The target is a PadR family transcriptional regulator from Cyanophyceae.

Target sequence: MALSHAILAAINDCPCSGYDLAKRFDGSVGFFWNATHQQIYRELTKLEEQSQLDARLVQQEHRPDKKIYTLTSKGEETLRSWIE

Starting nanobody, numbered sequentially along the chain: QVKLEESGGGSVQAGGSLRLSCAASGHIGLSLGAGWFRQVPGKEREGVARIRTSDGGTWYADSVRDRFTISQDNAKNTVYLQMNSLKLEDTAIYYCTLLYLNRFGRITLIIVWGQGTQVTVSS

Backbone model:
Amino acid sequence: MALSHAILAAINDCPCSGYDLAKRFDGSVGFFWNATHQQIYRELTKLEEQSQLDARLVQQEHRPDKKIYTLTSKGEETLRSWIE
Amino acid sequence: QVKLEESGGGSVQAGGSLRLSCAASGHIGLSLGAGWFRQVPGKEREGVARIRTSDGGTWYADSVRDRFTISQDNAKNTVYLQMNSLKLEDTAIYYCTLLYLNRFGRITLIIVWGQGTQVTVSS
């Protein structure tokens, strides 16, 4: 919906982790969607289950692996059809 | 390029009303939402009100709830802020903002700001 499409657009602009995305949503974008971090993670999981996002685990020193999200072809089509 | 043009600011006595307008022009791909921030010199900008284009969902800062109303006219690409029962603390520069997706090249999420309009409330 609006939150899911905002997430797709943000990841399309810059693939990132859920943490990075949540930080972006705490700024100016978050003014329009008062989404909690929990809601953002829930939407990321939903979009991945729908094959609109891919996630890759990236190893980090001294930290748990982080998930980096990117759009799939299906995610790009969803975003494009939404604005056309 | 999307440009925002604010109008409707000015001076008013406490208890009075003003209506701010923000007209958007240019190549708007898909508007996601519009809103107003305000800033008192020397302080950080604070959000005042916003409206989402998708569901019409509104939000208001606690300090203006029940006194301010945000609305939009999609045919005119214009958002309005009706400010009633104005108080001295409402004196600030009010900035319009628009969140949108461009349509050309890579689809990107863009936020644009107006130049600001002064609202002065006196007793």

All structures and binding effects here are computed, and only experiments could confirm them.

What do L101I and I111L do in the binder's CDR3, where L101 touches target W82 and I83, and I111 touches target S28?

Prediction: The modelled interface improves, making this the running best. I101 adds target A9 and L111 keeps S28, while binder I107 loses target R80. Isoleucine's branching may suit the nonpolar patch, though neither edit is tested alone.

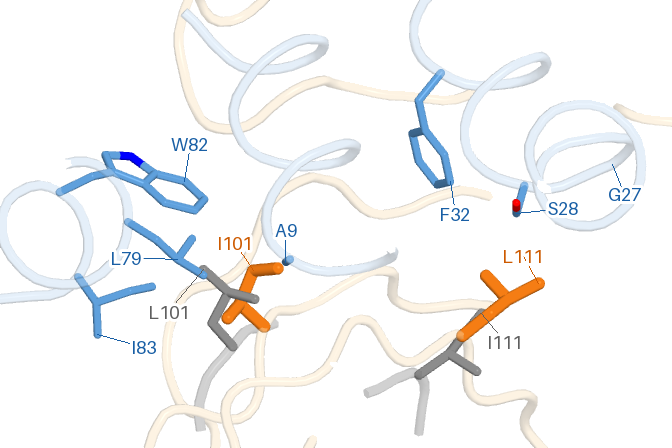
L101I and I111L near target A9, S28, W82 and I83, with old side chains gray, new ones orange and target residues blue. Here and below, any dashes link polar atoms that lie close in one sampled model; some don't hold up in repeat predictions, and the text doesn't count them.

Does S31N matter, given that this CDR1 serine has no steady target contact?

Prediction: The design underperforms in silico and cannot be placed reliably on the target. The contacts do not explain why.

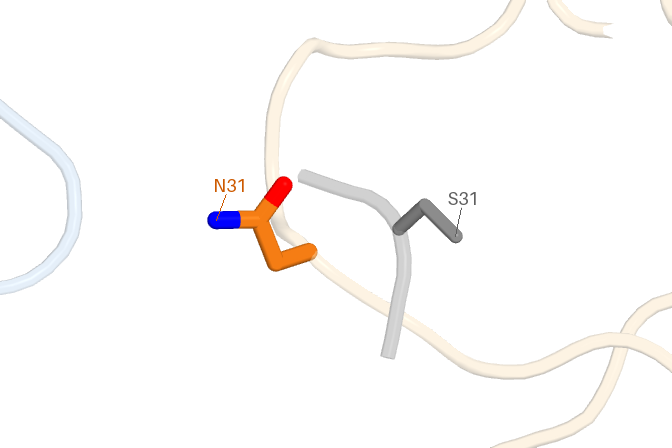
S31N laid onto the earlier pose, with no target residue close enough to draw.

How about G33T, L99Q, I101V and T108I? Binder G33 grazes target F32, while L99 touches target V29, F32 and W33, I101 touches A9, W82 and I83, and T108 touches D13.

Prediction: Predicted affinity falls sharply, and the binding position is uncertain. A polar glutamine among nonpolar side chains is one plausible cause.

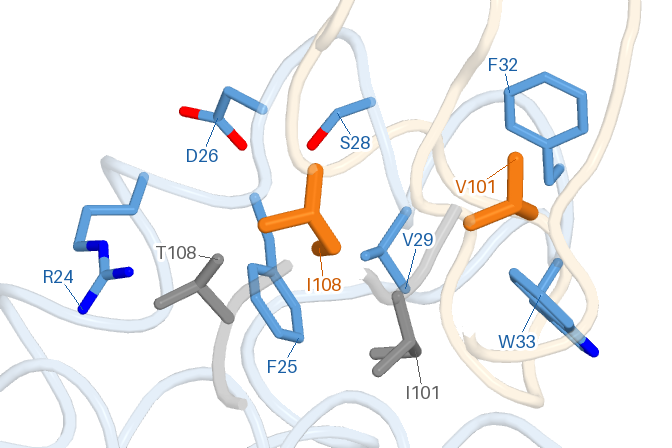
T108I and I101V laid onto the earlier pose, with target residues including F25, V29 and F32.

What follows from L32Y, A34G, R106V and L109P? Binder L32 touches target W33 and W82, A34 brushes F32, R106 hydrogen-bonds to the N12 backbone, and L109 touches A6 and F25.

Prediction: The set is predicted to be very damaging, with no dependable complex. Valine cannot make arginine's side-chain hydrogen bond and proline may distort CDR3, but the blame cannot be divided.

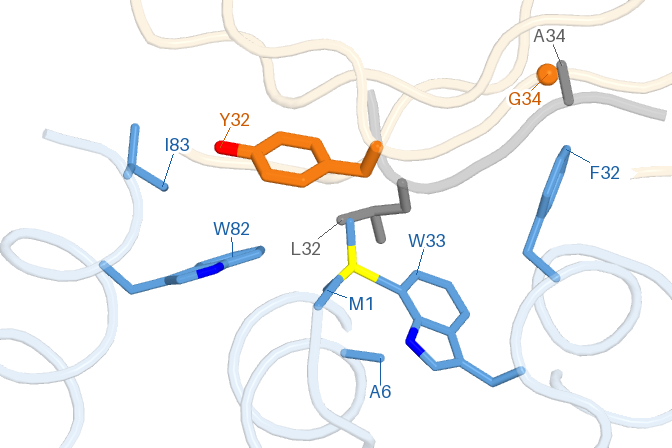
L32Y and A34G near target F32, W33 and W82.

What of L30T, G33R, I51R and L99F? Binder L30 touches target W82 and I83, G33 and I51 skim target F32, and L99 lies against V29, F32 and W33.

Prediction: These edits are expected to reduce affinity, and the model settles on no clear placement. Extra charge and bulk near target F32 may be hard to accommodate.

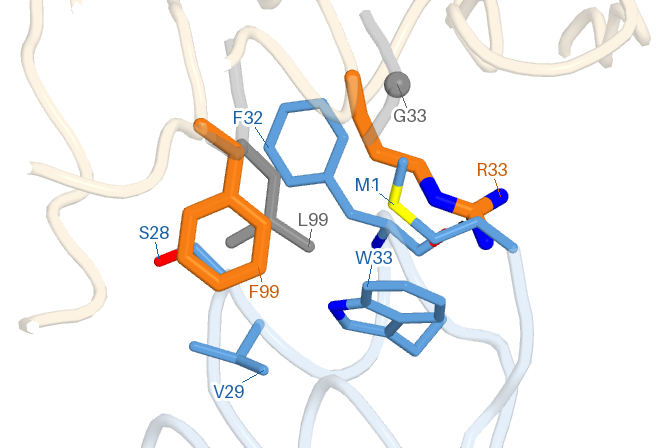
L99F and G33R near target V29, F32 and W33.

What happens with T108S, which removes a methyl group from the binder residue touching target D13?

Prediction: Predicted affinity rises, and this becomes the running best. S108 still touches D13, so the contacts give no clear reason; a smaller hydroxyl side chain may sit more easily beside the carboxylate.

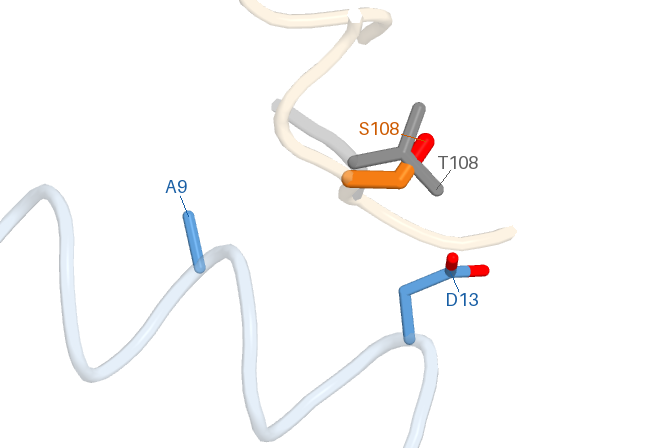
T108S beside target A9 and D13.

How does R103A fare, when the CDR3 arginine rests against target I83?

Prediction: It is predicted to be tolerated, with about the same result, so the running best stands. A103 hardly reaches I83, suggesting that this contact contributes little.

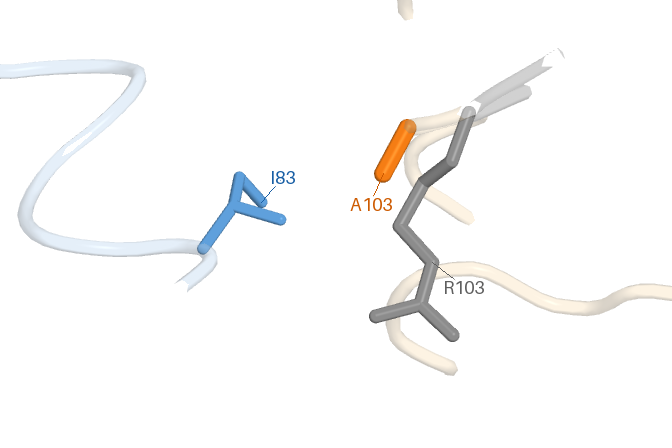
R103A beside target I83.

What comes of I51P, R52D, I101V and I107F? Binder I51 grazes target F32, and R52 hydrogen-bonds to that residue's backbone and touches F32 and W33. I101 meets target W82 and I83, while I107 meets L79 and I83 and hydrogen-bonds through its backbone to N12.

Prediction: The modelled interface deteriorates badly, leaving no trustworthy arrangement. Disturbing CDR2 and CDR3 together may loosen the hold on both target patches.

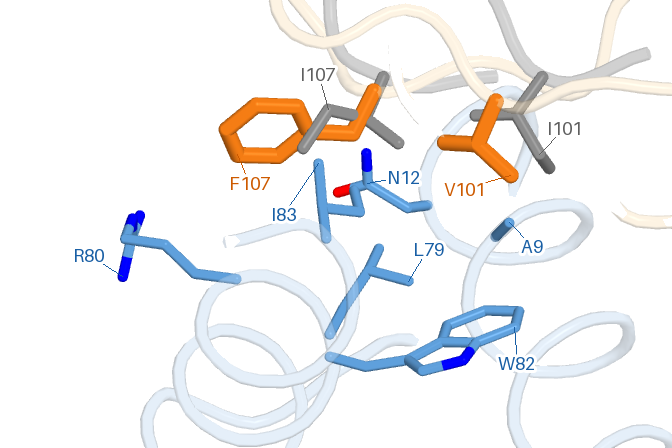
I107F and I101V near target L79, W82 and I83.

And S31N with G33L, where binder S31 has no steady partner and G33 only brushes target F32?

Prediction: The pair underperforms in silico by a wide margin. N31 finds no partner, L33 meets target F32 and W33, and binder L111 gains F32. Binder R52 loses its hydrogen bond and its contacts with F32 and W33, an exchange that apparently does not pay in this loop context.

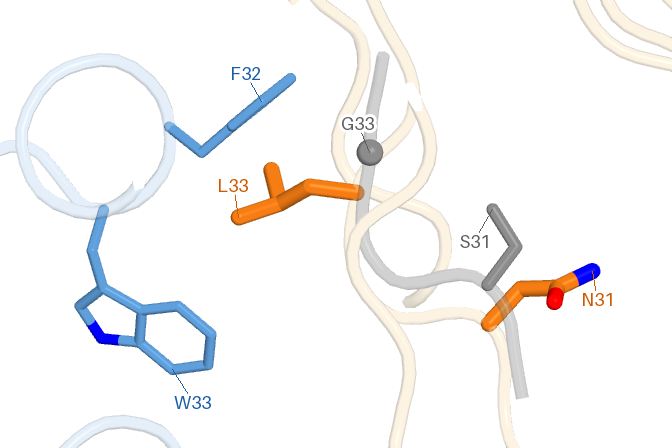
G33L and S31N with target F32 and W33.

What about G35F and I107E? Binder G35 skims target F31 and F32, while I107 touches target L79 and I83 and forms a backbone hydrogen bond with N12.

Prediction: They are expected to reduce affinity greatly, and no reliable complex emerges. Placing a carboxylate against nonpolar side chains is probably costly, and the new ring may add crowding.

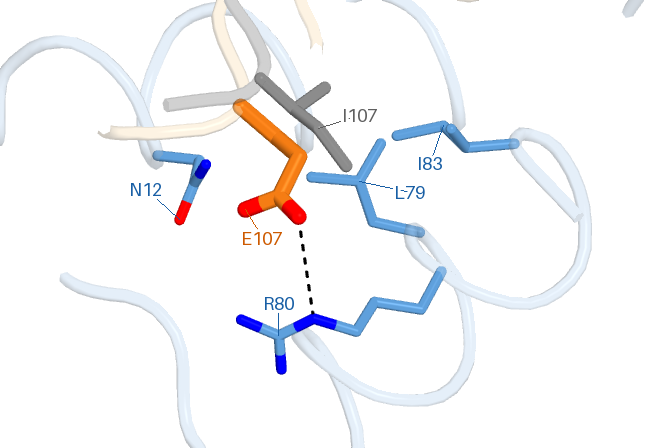
I107E near target N12, L79, R80 and I83.

What does R52D do alone, replacing the arginine that touches target F32 and W33 and hydrogen-bonds to the F32 backbone?

Prediction: Predicted affinity falls. D52 instead touches target M1 and hydrogen-bonds to its backbone, while binder L109 loses target F25. The short acid seems a poor substitute for arginine's reach across the aromatic rings.

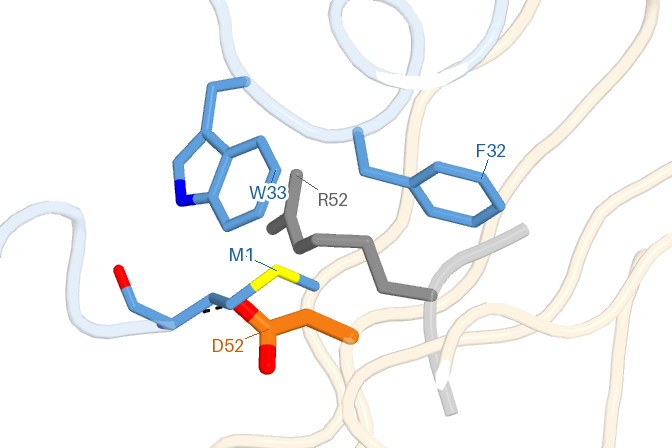
R52D with target M1, F32 and W33.

How do G35F, R52L, R103K and S108N combine? Binder G35 grazes target F31 and F32, R52 hydrogen-bonds to F32 and touches it and W33, R103 touches I83, and S108 touches D13.

Prediction: The modelled interface deteriorates. F35 meets target F31 and F32, L52 keeps only W33, and K103 and N108 retain their partners. Binder L32 gains target A6, and I101 gains H5 and A9, but R50 and W59 lose target F31, including R50's hydrogen bond to it. The new ring may be displacing them.

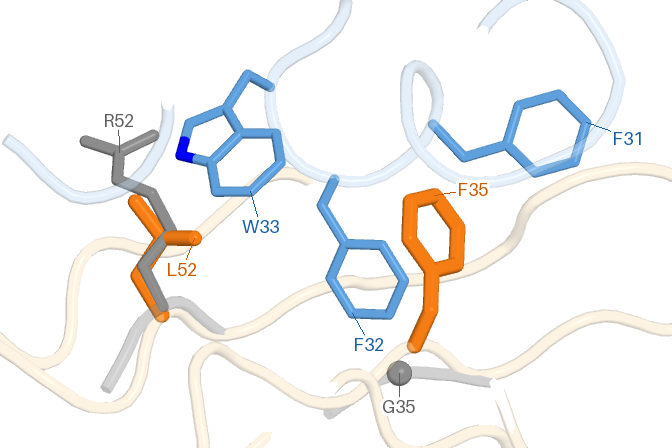
R52L and G35F near target F31, F32 and W33, with the old binder laid onto the new pose.

What results from S31N, L32G, G33L and T53K? Binder S31 and T53 lack steady partners, L32 touches target W33, and G33 skims target F32.

Prediction: The design outperforms the running best in silico and replaces it. N31 meets target W82, G32 grazes M1, L33 touches M1, F32 and W33, and K53 has no steady contact. Binder L99 and I101 gain target M1 and W59 gains N34, while R52 again loses F32 and W33.

Since S31N with G33L alone fares poorly, L32G, T53K or both make the difference. Glycine may give CDR1 the freedom to seat its new leucine.

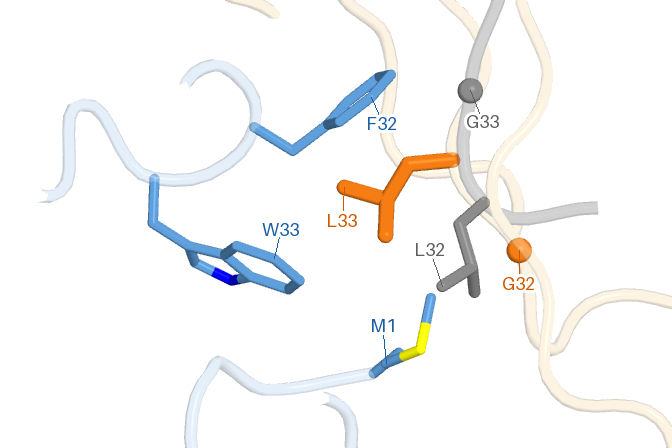
G33L and L32G near target M1, F32 and W33.

What is the effect of L109F, at a CDR3 leucine touching target A6, A9, A10, F25 and V29?

Prediction: This edit is predicted to be severely damaging, and the binder's placement becomes doubtful. The pocket probably fits leucine too closely to admit a rigid ring.

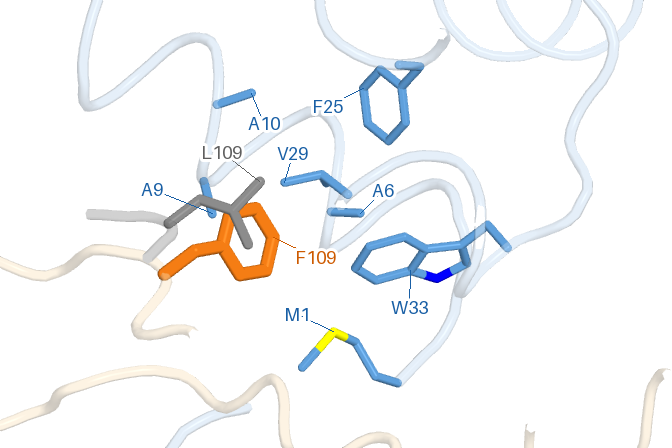
L109F among target A6, A9, A10, F25 and V29.

Where do G29S, L33I, R103G and I110K lead? Binder G29 and I110 have no steady contacts, L33 touches target M1, F32 and W33, and R103 touches target I83.

Prediction: Predicted affinity falls. I33 keeps the same partners, G103 scarcely reaches I83, and S29 and K110 stay unengaged. Binder L111 gains target F32 as L109 loses V29. These small shifts point to no clear cause.

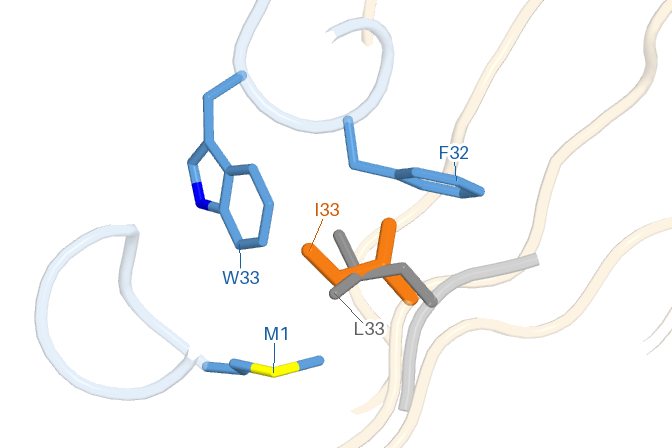
L33I with target M1, F32 and W33.

How does L99F behave alone, where the binder's leucine meets target M1, V29, F32 and W33?

Prediction: The design underperforms heavily in silico, with no convincing placement. Phenylalanine is also nonpolar, so size or shape is the likely problem.

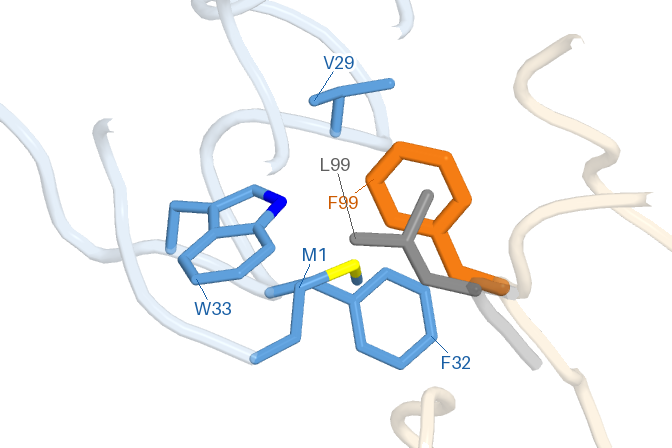
L99F among target M1, V29, F32 and W33.

What happens with L33W, I101M, S108Y and L109Q? Binder L33 touches target M1, F32 and W33; I101 touches M1, H5, A9, W82 and I83; S108 touches D13; and L109 touches A6, A9, A10, F25 and V29.

Prediction: The modelled interface deteriorates severely, and its geometry is uncertain. Bulky rings and an amide in a nonpolar pocket could each contribute.

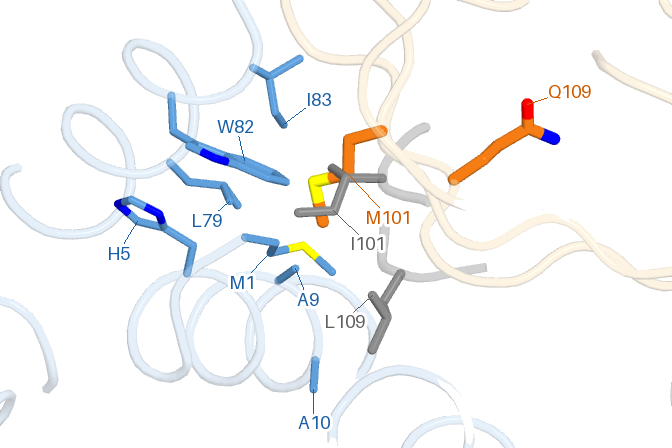
I101M and L109Q near target H5, A9, A10, W82 and I83.

What does G35Y do, at a binder glycine that only brushes target F32?

Prediction: It is expected to reduce affinity greatly, and no dependable complex forms. As G35F also suggests, there seems to be little room here for a ring.

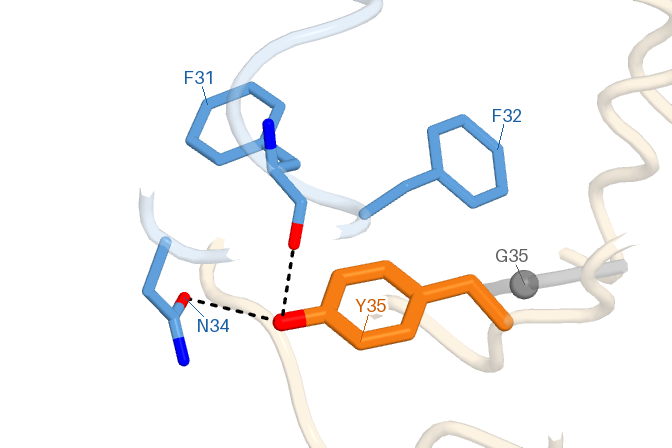
G35Y near target F31, F32 and N34.

The best design overall carries S31N, L32G, G33L, T53K, L101I, T108S and I111L. It far outperforms the start in silico, and its interface is modelled with moderate confidence.

Final sequence: QVKLEESGGGSVQAGGSLRLSCAASGHIGLNGLAGWFRQVPGKEREGVARIRKSDGGTWYADSVRDRFTISQDNAKNTVYLQMNSLKLEDTAIYYCTLLYINRFGRISLILVWGQGTQVTVSS

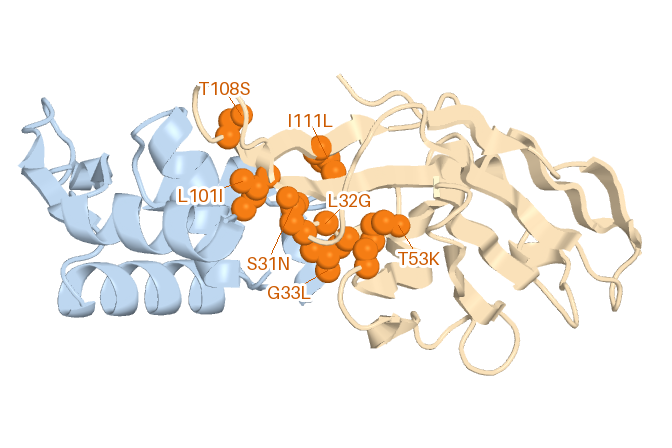
The final complex, with the target pale blue, the binder pale orange and side chains that differ from the start as orange spheres.

For this target, the predictions favor medium-sized aliphatic side chains on its nonpolar surface. Binder L33 and L99 cover target M1, F32 and W33, and L109 fills the pocket of A6, A9, A10, F25 and V29. Binder I101 spans target M1, H5, A9, W82 and I83, with I107 against L79 and R80. Binder F37 and W59 supply rings against target F31.

Polar groups complete the modelled interface: binder R50 hydrogen-bonds to the target backbone at F31 and F32, R106 and the I107 backbone bond to target N12, and a small S108 sits beside target D13. Binder N31 meets target W82, but it and L33 are favored only in the company of G32 and K53. The long side chain at binder position 103 appears dispensable.

The predictions argue against aromatic rings at binder positions 35, 99 and 109, and against aspartate at 52 while arginine there engages the target. Less certainly, since these edits are only tested in groups, they also disfavor polar or charged replacements at 99, 107 and 109.